# Design review: a three-helix minibinder against an EF-hand domain-containing protein

The target is an EF-hand domain-containing protein from jawed vertebrates (Gnathostomata); the sequence may be one domain of it.

Target sequence: MNTTDGTGHLNLQEFKHLWNKIKQWKLVFTRFDTDKSSTISSFEMRNALTEAGFQLNIQLYDIICMRYANEHMELDFDSYISCLVRLEGMFRAFKAFDRDGDGLIKLNVFQWLQLTMYA

Starting binder sequence: DYSLFDFLRQAAKFILKFFKKYDDEEDEEEQDRIAERAYREIMRALNSGDRDARRKLKKALRILLYILSSQ

The two are predicted to dock like this:
């Protein structure tokens, strides 16, 4: 299935996949929100991202915290979801250029602009 | 300023509104029925709004499905 065409209606099976993915994200957030404040610490966000399958370096975690955490270094659920959607979208866009699957891409200026404008 | 990211975030938030109607249920069969009810309500809601907003939200949901279906 290719959603870049943007032409098909979302059927029940496709919706269930989307629904279950977002539910899994909510379950992870709830597990780390142990005091039920509806926020998680930026440190707990690192663990949540790892559990979601993202292996990021410390510099990326710092950028994520700067962008998504509040002044108390915590993320509410909306910020958590926004971060996950952005990460998934960026990795998907990177994959479109990574033909060999080796984690390295070569981009000209227009490809770089195309990739970064997804963000 | 509407970026692709803004549309994707709005699509995710739209789905999240329906989670509040269907509290956590541990029974997998009931969870599946809840997801089916949410599907019908979301599709109904998509047909009831402004035509332009409906088209944009449908497209955002398709794109969100695409990026979340990658392995």
């Amino acid at each position: 299935m290719n959603t870049t065409d943007g032409t098909g209606h979302l059927n029940l099976q496709e919706f269930k996949h989307l629904w279950n993915k977002i539910k899994q994200w909510k379950l992870v957030f709830t597990r780390f929100d142990t005091d039920k404040s509806s926020t998680i610490s930026s440190f707990e966000m690192r663990n949540a991202l790892t559990e979601a399958g993202f292996q990021l370096n410390i510099q990326l975690y710092d950028i994520i915290c700067m962008r998504y955490a509040n002044e108390h270094m915590e993320l509410d659920f909306d910020s958590y979801i926004s971060c996950l959607v952005r990460l998934e979208g960026m990795f998907r866009a990177f994959k479109a250029f990574d033909r060999d699957g080796d984690g390295l891409i070569k981009l000209n200026v227009f490809q770089w602009l195309q990739l970064t404008m997804y963000a | 300023d509407y970026s692709l990211f803004d549309f994707l975030r709005q699509a995710a938030k739209f789905i999240l509104k329906f989670f509040k109607k269907y509290d956590d249920e541990e029974d997998e069969e009931e969870q599946d029925r809840i997801a089916e009810r949410a599907y019908r309500e979301i599709m109904r809601a998509l047909n009831s709004g402004d035509r332009d907003a409906r088209r944009k939200l449908k497209k955002a949901l398709r794109i969100l499905l695409y990026i979340l279906s990658s392995q």

Every structure and outcome below was computed from predicted complexes, judged at the binding interface; nothing was measured.

## Trial 1: Met43 to Ile, Leu65 to Gln

Given Met43 to Ile on helix 2 and Leu65 to Gln on helix 3, the model would expect binding that is improved. Met43 had only grazed the target's Leu10; Ile43 packed on His9. Leu65 had lain against Leu10, Glu14 and His17, and Gln65 kept the first two and added Leu18. Polar Gln may simply suit a site beside Glu14 better. The binder's Lys58 also gained a hydrogen bond to His9. Both mutations entered the template.

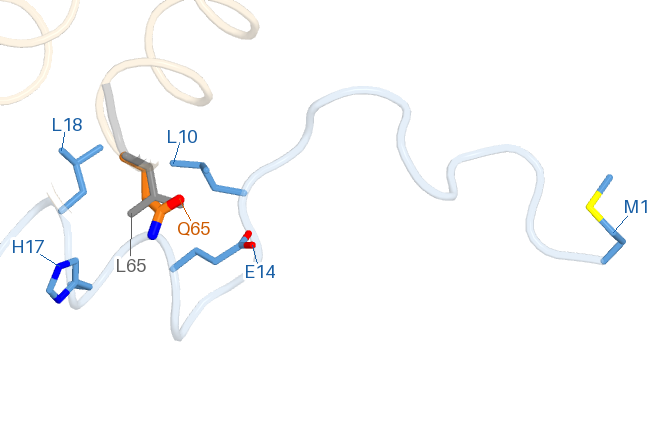
Leu65 to Gln, with the old side chain gray, the new one orange and target residues including Leu10, Glu14 and Leu18 blue. Throughout, dashed lines are the polar contacts of just the one model drawn; the discussion ignores those that don't recur across predictions.

## Trial 2: Phe5 to Trp, Leu64 to Val, Tyr66 to His

As a result of Phe5 to Trp, Leu64 to Val and Tyr66 to His, predicted affinity toward the target is largely lost. In the template, Phe5 (helix 1) packed on the target's Val85, Arg86 and Ala119, and Leu64 (helix 3) on Leu18 and Val85. Tyr66 (helix 3) bonded to Arg92 through both backbone and side chain. The variant had no reliable pose, so its contacts are unknown. The smaller Val64 may have filled its site less well, but the trial cannot separate the three. The template stayed.

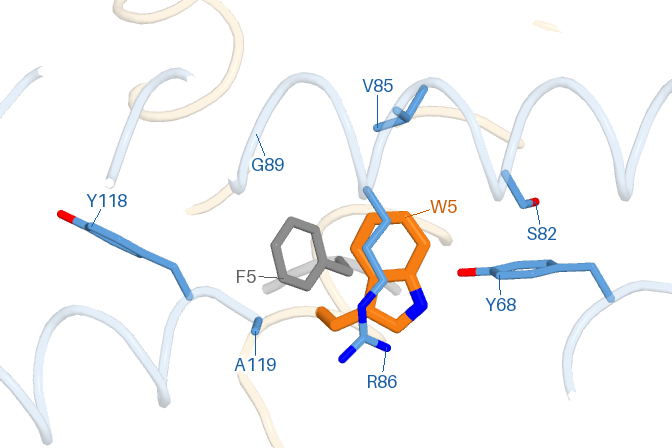
Phe5 to Trp, near the target's Val85, Arg86, Gly89 and Ala119.

## Trial 3: Lys13 to Asp, Phe18 to Leu, Phe19 to Leu, Asp32 to Ser

If Lys13 to Asp, Phe18 to Leu, Phe19 to Leu and Asp32 to Ser are made, binding to the target is predicted to be much poorer. Lys13 had formed a salt bridge with the target's Asp78, and Asp32 (helix 2) one with Lys16. On helix 1, Phe18 touched Trp19, while Phe19 covered Trp19, Ile22, Lys23 and Lys26. The model could not place the variant dependably. A likely contributor is charge: Asp13 would face Asp78 with the same sign. The template was unchanged.

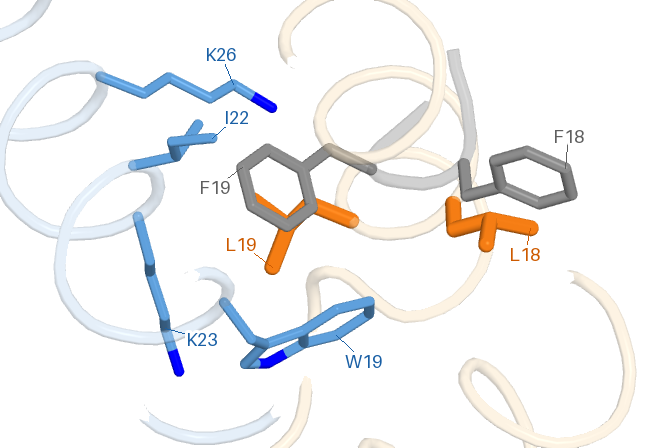
Phe18 to Leu and Phe19 to Leu, with the target's Trp19, Ile22, Lys23 and Lys26.

## Trial 4: Tyr39 to Phe, Ile42 to Leu, Lys58 to Ala, Ser70 to Gly

Bearing the Tyr39 to Phe, Ile42 to Leu, Lys58 to Ala and Ser70 to Gly substitutions, the binder is predicted to bind the target far less strongly. Tyr39 (helix 2) had bonded to the backbone of the target's Leu10 and packed around Phe15, which Ile42 also touched. Lys58 (helix 3) bonded to His9, and Ser70, in the tail, to Arg92. No trustworthy pose emerged. Losing several side-chain hydrogen bonds at once may have hurt, though no single mutation can be blamed. The template carried on.

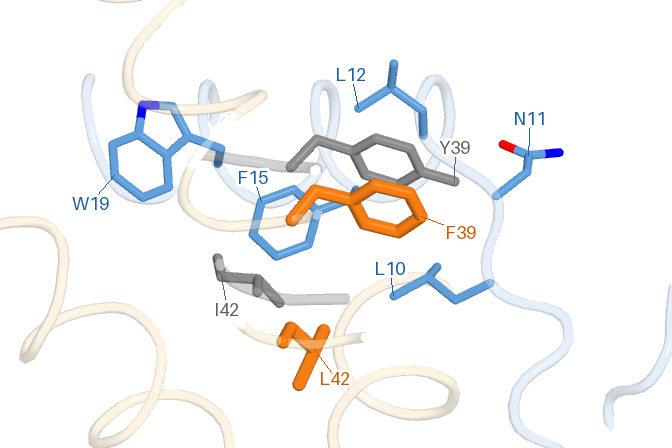
Tyr39 to Phe and Ile42 to Leu, beside the target's Leu10, Leu12, Phe15 and Trp19.

## Trial 5: Phe5 to Arg, Tyr39 to Asn, Ile42 to Ala, Ser69 to Thr

Due to Phe5 to Arg, Tyr39 to Asn, Ile42 to Ala and Ser69 to Thr, the predicted interaction is undermined. Arg5 came close to two like charges, the target's Arg67 and Arg86. Asn39 kept only Phe15 from Tyr39's contacts, and Ala42 hardly reached it. Thr69, in the tail, packed on His17. The binder's Lys13 lost its salt bridge with Asp78. The smaller side chains at 39 and 42 probably left Phe15 poorly covered. The template held.

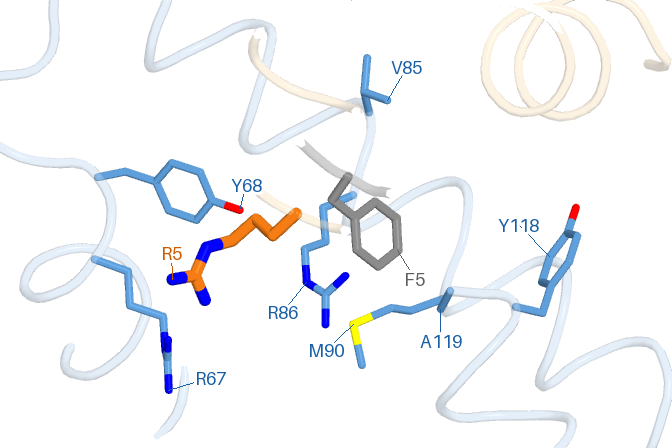
Phe5 to Arg, near the target's Arg67, Tyr68 and Arg86.

## Trial 6: Leu64 to Val, Gln65 to Asn, Ile67 to Ala, Ser69 to Glu

The interaction made by the Leu64 to Val, Gln65 to Asn, Ile67 to Ala and Ser69 to Glu variant is predicted to lose much strength against the running best. Three of these positions lie on helix 3: Leu64 packed on the target's Leu18 and Val85, Gln65 on Leu10, Glu14 and Leu18, and Ile67 on Glu88 and Gly89. Ser69 made only weak contact. The variant's pose was too uncertain to read. All three helix mutations shorten the side chain, which may have thinned the packing. The template remained.

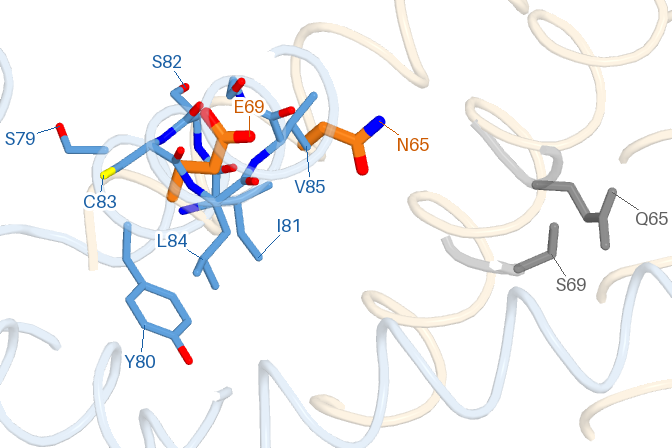
Gln65 to Asn and Ser69 to Glu, with the variant laid onto the earlier design's pose and target residues including Ile81, Val85 and Arg86.

## Trial 7: Ala12 to Leu, Arg62 to Lys, Ser69 to Gly

Given Ala12 to Leu, Arg62 to Lys and Ser69 to Gly, the model would expect binding that is improved. On helix 1, Ala12 had scarcely met the target, whereas Leu12 packed on Ile81 and Val85. On helix 3, Arg62 had paired with Glu14 and bonded to the backbone of His9; Lys62 kept no lasting contact. Gly69 still made only light contact. The added greasy bulk at 12 plausibly outweighed the loss at 62. All three mutations joined the template.

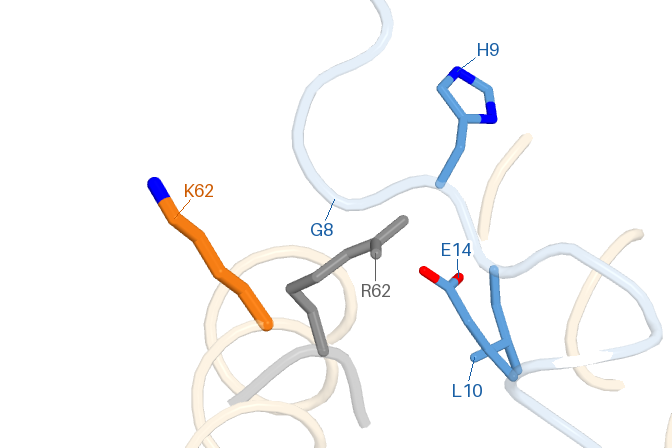
Arg62 to Lys, with the target's Gly8, His9, Leu10 and Glu14.

## Trial 8: Leu16 to Ile, Phe19 to Met, Tyr22 to Phe

As a result of Leu16 to Ile, Phe19 to Met and Tyr22 to Phe, predicted affinity toward the target is neither gained nor lost. All three sit on helix 1. Ile16 kept the target's Ile81, and Met19 kept Trp19, Ile22, Lys23 and Lys26 but not Phe77. Phe22 held on to Trp19 while losing Tyr22's hydrogen bond to Lys23. Each replacement was still sizeable and hydrophobic, which may explain the balance. None was carried forward.

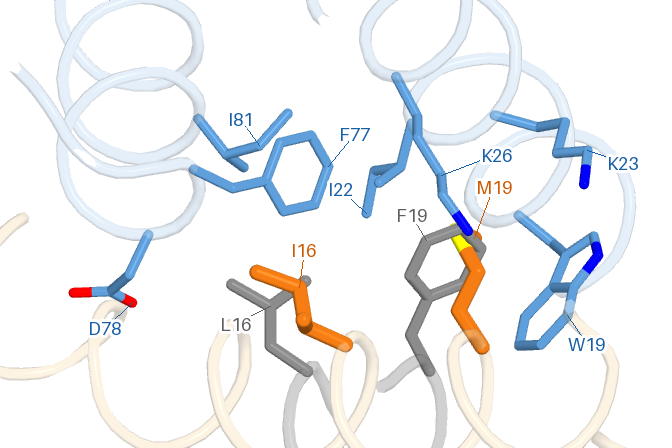
Leu16 to Ile and Phe19 to Met, with the target's Trp19, Ile22, Phe77 and Ile81.

## Trial 9: Phe5 to Arg, Ala35 to Met, Tyr39 to Phe, Lys58 to Ala

If Phe5 to Arg, Ala35 to Met, Tyr39 to Phe and Lys58 to Ala are made, binding to the target is predicted to be better. Arg5 again sat near Arg67 and Arg86. On helix 2, Met35 packed on the target's Phe15, Lys16 and Trp19, where Ala35 had met only Trp19. Phe39 lost Tyr39's hydrogen bonds but kept its packing, and Ala58 lost Lys58's bond to Thr7. The binder's Lys20 gained a salt bridge with Asp78. Met35's longer hydrophobic side chain may have more than paid for the losses. All four mutations were kept.

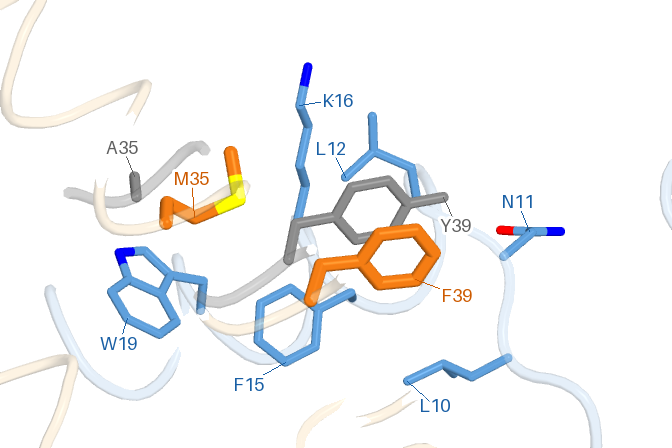
Ala35 to Met and Tyr39 to Phe, around the target's Leu12, Phe15, Lys16 and Trp19.

## Trial 10: Leu16 to Arg, Phe18 to Leu, Lys62 to Gln

Bearing the Leu16 to Arg, Phe18 to Leu and Lys62 to Gln substitutions, the binder is predicted to bind the target less strongly. Arg16 formed a salt bridge with the target's Asp78 but gave up Leu16's packing on Ile22 and Ile81. Leu18 touched Trp19 as lightly as Phe18 had, and position 62 stayed without lasting contact. The whole pose shifted. A charged group probably replaces Leu poorly in this greasy patch. The template stayed.

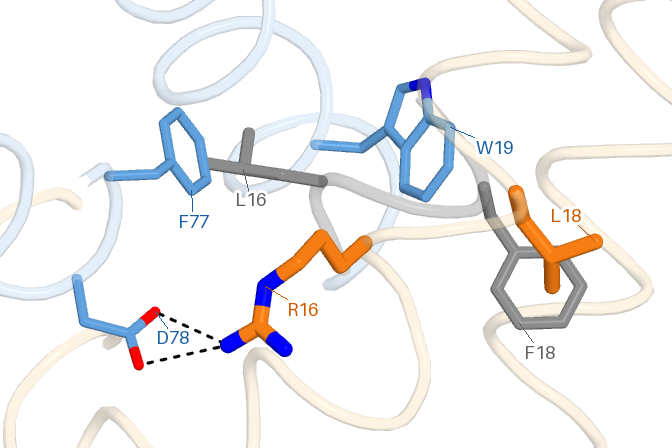
Leu16 to Arg and Phe18 to Leu, with the old binder laid onto the new pose beside the target's Trp19, Phe77 and Asp78.

## Trial 11: Lys20 to Arg, Ala38 to Leu, Phe39 to Asn

Due to Lys20 to Arg, Ala38 to Leu and Phe39 to Asn, the predicted interaction is badly undermined. Arg20 preserved the salt bridge with the target's Asp78. On helix 2, Leu38 kept Phe15 but lost Trp19, and Asn39 only skimmed Leu10, Leu12 and Phe15. New salt bridges from the binder's Glu28 and Asp32 to Lys16 did not rescue the design. Small, polar Asn is probably a poor stand-in for Phe here. The template was retained.

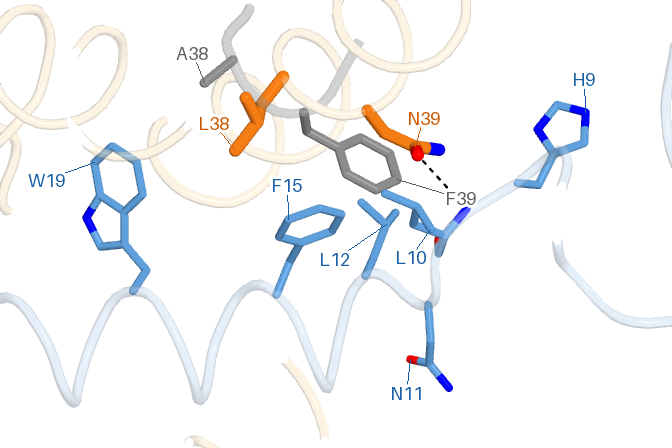
Ala38 to Leu and Phe39 to Asn, near the target's Leu10, Leu12, Phe15 and Trp19.

## Trial 12: Leu16 to Gly, Phe19 to His, Asp23 to Asn

The interaction made by the Leu16 to Gly, Phe19 to His and Asp23 to Asn variant is predicted to lose much strength against the running best. On helix 1, Leu16 packed on the target's Ile22, Asp78 and Ile81, Phe19 spanned Trp19 to Phe77, and Asp23 formed a salt bridge with Lys26. The new arrangement could not be settled. Gly16 has no side chain to fill Leu16's place, a plausible part of the loss. Nothing was carried forward.

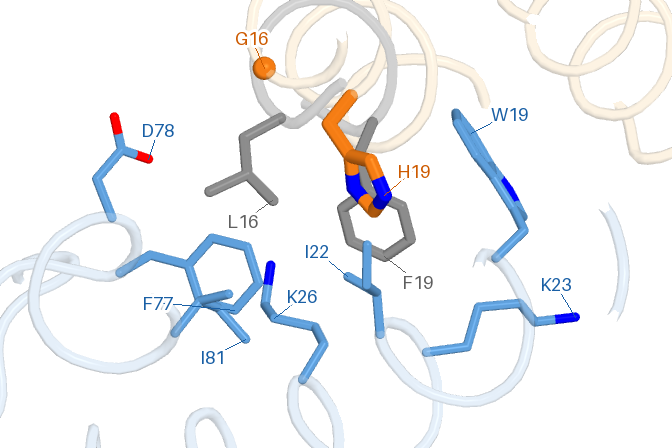
Leu16 to Gly and Phe19 to His, with the variant laid onto the earlier design's pose near the target's Trp19, Ile22, Phe77 and Ile81.

## Trial 13: Ile15 to Trp, Leu46 to Tyr, Gly69 to Trp

Given Ile15 to Trp, Leu46 to Tyr and Gly69 to Trp, the model would expect binding that is much diminished. Ile15 (helix 1) packed on the target's Phe15, Leu18 and Trp19; Leu46 (helix 2) and Gly69 (tail) were peripheral. The prediction gave no dependable placement. Trp15 may be too bulky for the space Ile15 filled, though the three were not tested apart. The template stood.

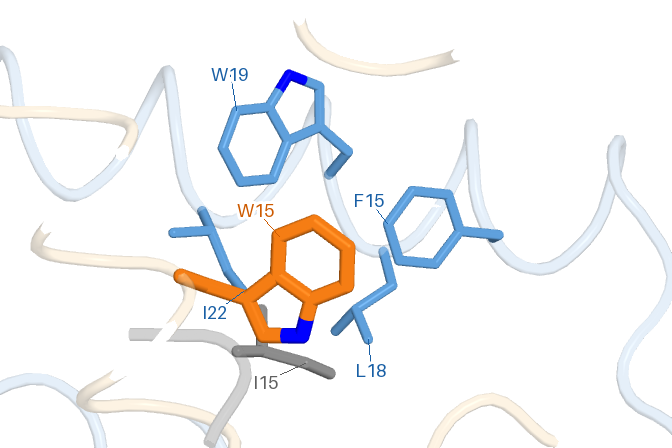
Ile15 to Trp, with the target's Phe15, Leu18, Trp19 and Ile22.

## Trial 14: Tyr22 to Val, Asp23 to Glu

As a result of Tyr22 to Val and Asp23 to Glu, predicted affinity toward the target is lost. Tyr22 had packed on the target's Trp19 and Lys23 and bonded to Lys23; Val22 made no lasting contact. Glu23 barely met Lys26, so Asp23's salt bridge went too. The binder's Glu28 and Gln31 picked up Lys23 instead. Val is probably too small for position 22, whereas Phe had still reached Trp19 in Trial 8. The template was kept.

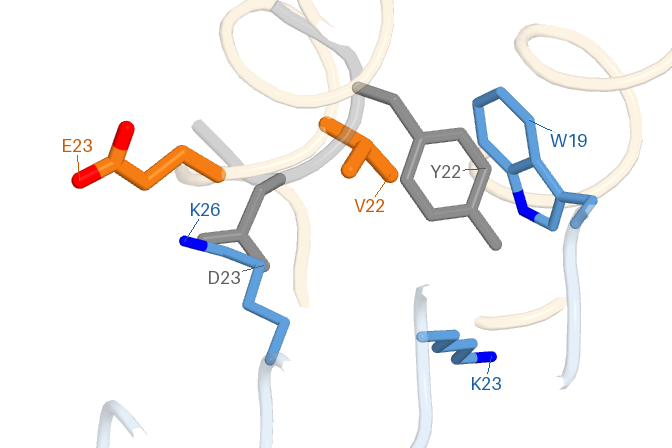
Tyr22 to Val and Asp23 to Glu, with the target's Trp19, Lys23 and Lys26.

## Trial 15: Phe39 to Trp, Leu68 to Gln, Gly69 to Trp

If Phe39 to Trp, Leu68 to Gln and Gly69 to Trp are made, binding to the target is predicted to be poorer. Trp39 kept most of Phe39's packing and bonded to the backbone of the target's Leu10. On helix 3, Leu68 had packed on Leu18, Lys21, Ile22 and Trp25, but Gln68 only brushed Lys21 and Glu88. Trp69 found little to hold, and the pose shifted. Polar Gln68 is a likely weak point in that hydrophobic site. The template did not change.

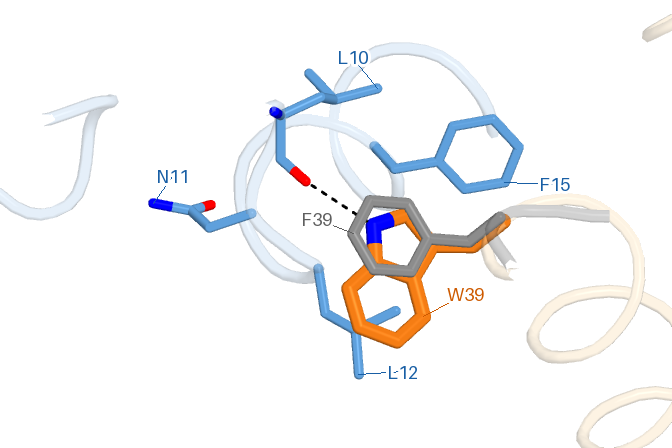
Phe39 to Trp, with the target's Leu10, Asn11, Leu12 and Phe15.

## Trial 16: Phe19 to Ile, Ile43 to Leu, Ala58 to Ile, Gln65 to Asn

Bearing the Phe19 to Ile, Ile43 to Leu, Ala58 to Ile and Gln65 to Asn substitutions, the binder is predicted to bind the target far less strongly. Ile19 kept the target's Trp19, Ile22 and Lys23 but lost Lys26 and Phe77. Asn65 made only faint contacts where Gln65 had packed on Leu10 and Glu14. Leu43 changed little, and Ile58 gained Gly8. The shorter side chains at 19 and 65 may both have cost packing. The template stayed in place.

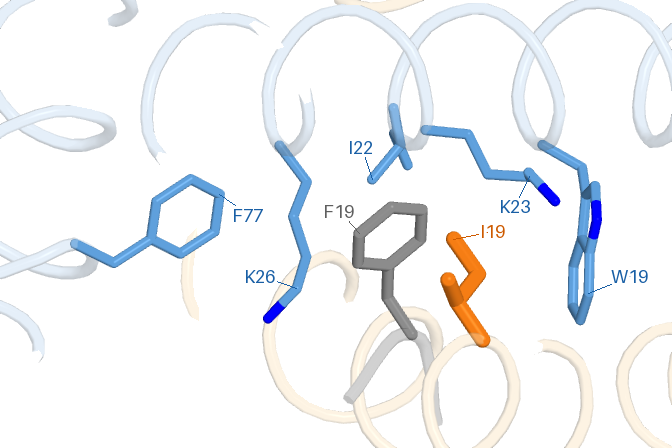
Phe19 to Ile, with the target's Trp19, Ile22, Lys26 and Phe77.

## Trial 17: Tyr22 to Ser, Met35 to Phe, Ala38 to Ile, Phe39 to Leu

Due to Tyr22 to Ser, Met35 to Phe, Ala38 to Ile and Phe39 to Leu, the predicted interaction is badly undermined. All four template residues surrounded the target's Trp19 or Phe15, with Tyr22 also bonding to Lys23. The variant's pose was unreliable, so the contacts do not show which change mattered most. Ser22, like Val22 before it, is probably too small to replace Tyr. The template was left as it was.

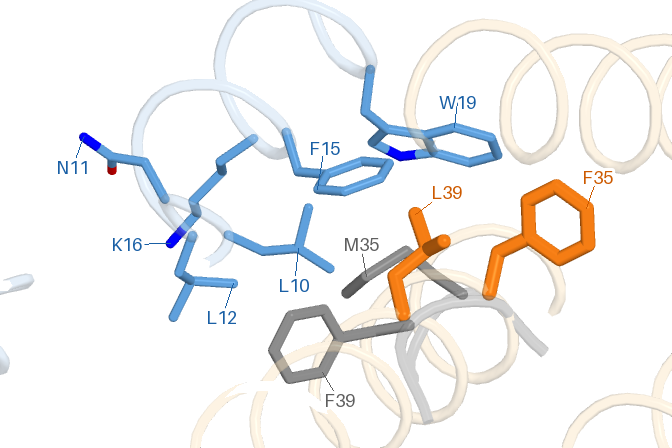
Met35 to Phe and Phe39 to Leu, near the target's Leu12, Phe15, Lys16 and Trp19.

## Trial 18: Leu12 to Arg, Phe19 to Ile, Ile42 to Glu

The interaction made by the Leu12 to Arg, Phe19 to Ile and Ile42 to Glu variant is predicted to lose much strength against the running best. Leu12 packed on the target's Ile81 and Val85, Phe19 on Trp19, Ile22 and Phe77, and Ile42 on Phe15. The model offered no firm replacement for these contacts. Placing charges at 12 and 42, against hydrophobic neighbors, is a plausible cause. The template survived intact.

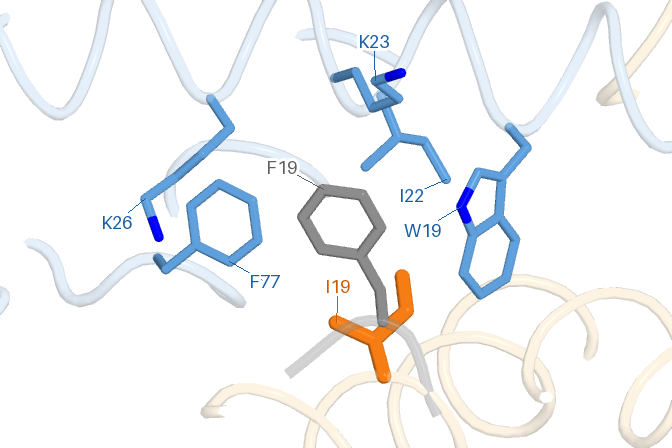
Phe19 to Ile, with the variant laid onto the earlier design's pose beside the target's Trp19, Ile22, Lys23 and Phe77.

## Trial 19: Asp1 to Ser, Asp6 to Glu, Ile63 to Lys

Given Asp1 to Ser, Asp6 to Glu and Ile63 to Lys, the model would expect binding that is improved. Positions 1 and 6, near the start of the chain, had no lasting target contact before or after. On helix 3, Ile63 had none either, but Lys63 bonded to the backbone of the target's Tyr118 and Ala119 and packed on Ala119. Its long, polar side chain probably suits that exposed backbone. All three mutations were adopted.

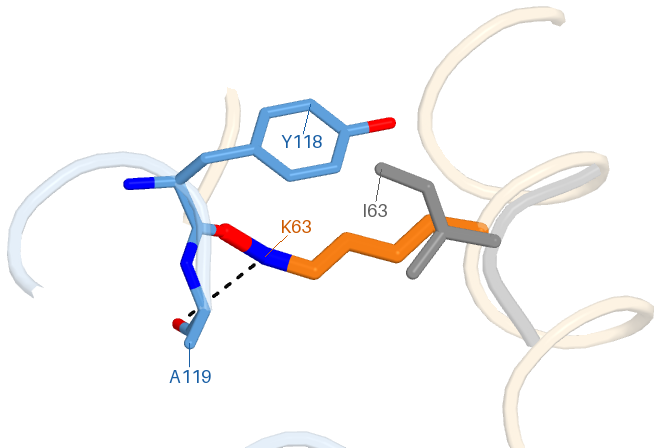
Ile63 to Lys, with the target's Tyr118 and Ala119.

## The final design

The Trial 19 design is the overall best, predicted to bind far better than the starting binder, with a confidently modelled interface.

Final binder sequence: SYSLREFLRQALKFILKFFKKYDDEEDEEEQDRIMERAFREIIRALNSGDRDARRKLAKALKKLQYILGSQ

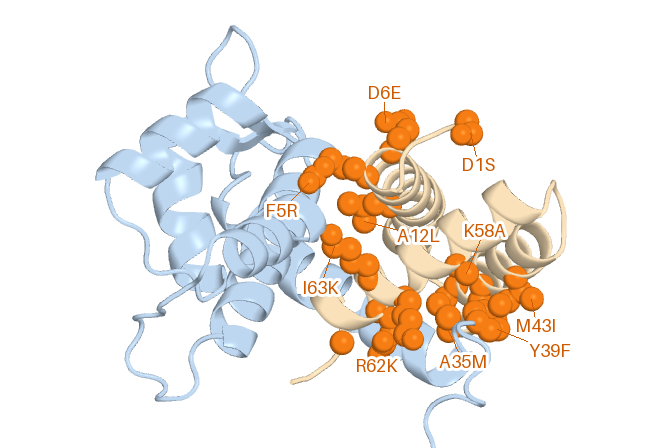
The whole final complex, with the target pale blue, the binder pale orange and the side chains that differ from the start as orange spheres.

## What this target wants from a binder

The predictions favor a hydrophobic core on helices 1 and 2. Positions 12, 15, 16 and 19 meet the target's Trp19, Ile22, Ile81 and Val85, among others. Leu suits 12, Ile suits 15, and Leu or Ile is acceptable at 16. Phe or Met works at 19, while Leu, Ile and His there all came in losing combinations. Position 22 favors an aromatic ring.

On helix 2, Met35, Ala38, Phe39 and Ile42 gather around the target's Phe15, and most also near Trp19 or Leu12. Tyr or Phe is supported at 39; Asn looks poor. On helix 3, the predictions favor Leu68 in its greasy site, Gln rather than Asn at 65, and Lys63 by the target's end.

Around this core, Lys20 and Asp23 complement the target's Asp78 and Lys26. Arg5 remains close to the target's Arg86, an unresolved like-charge contact that was tolerated, not shown to help.

It seems wise to avoid charges in the hydrophobic core, undersized side chains at 16, 22 and 39, and acids facing Asp78. Most mutations were tested in groups, so these preferences are leads to test singly, not settled rules.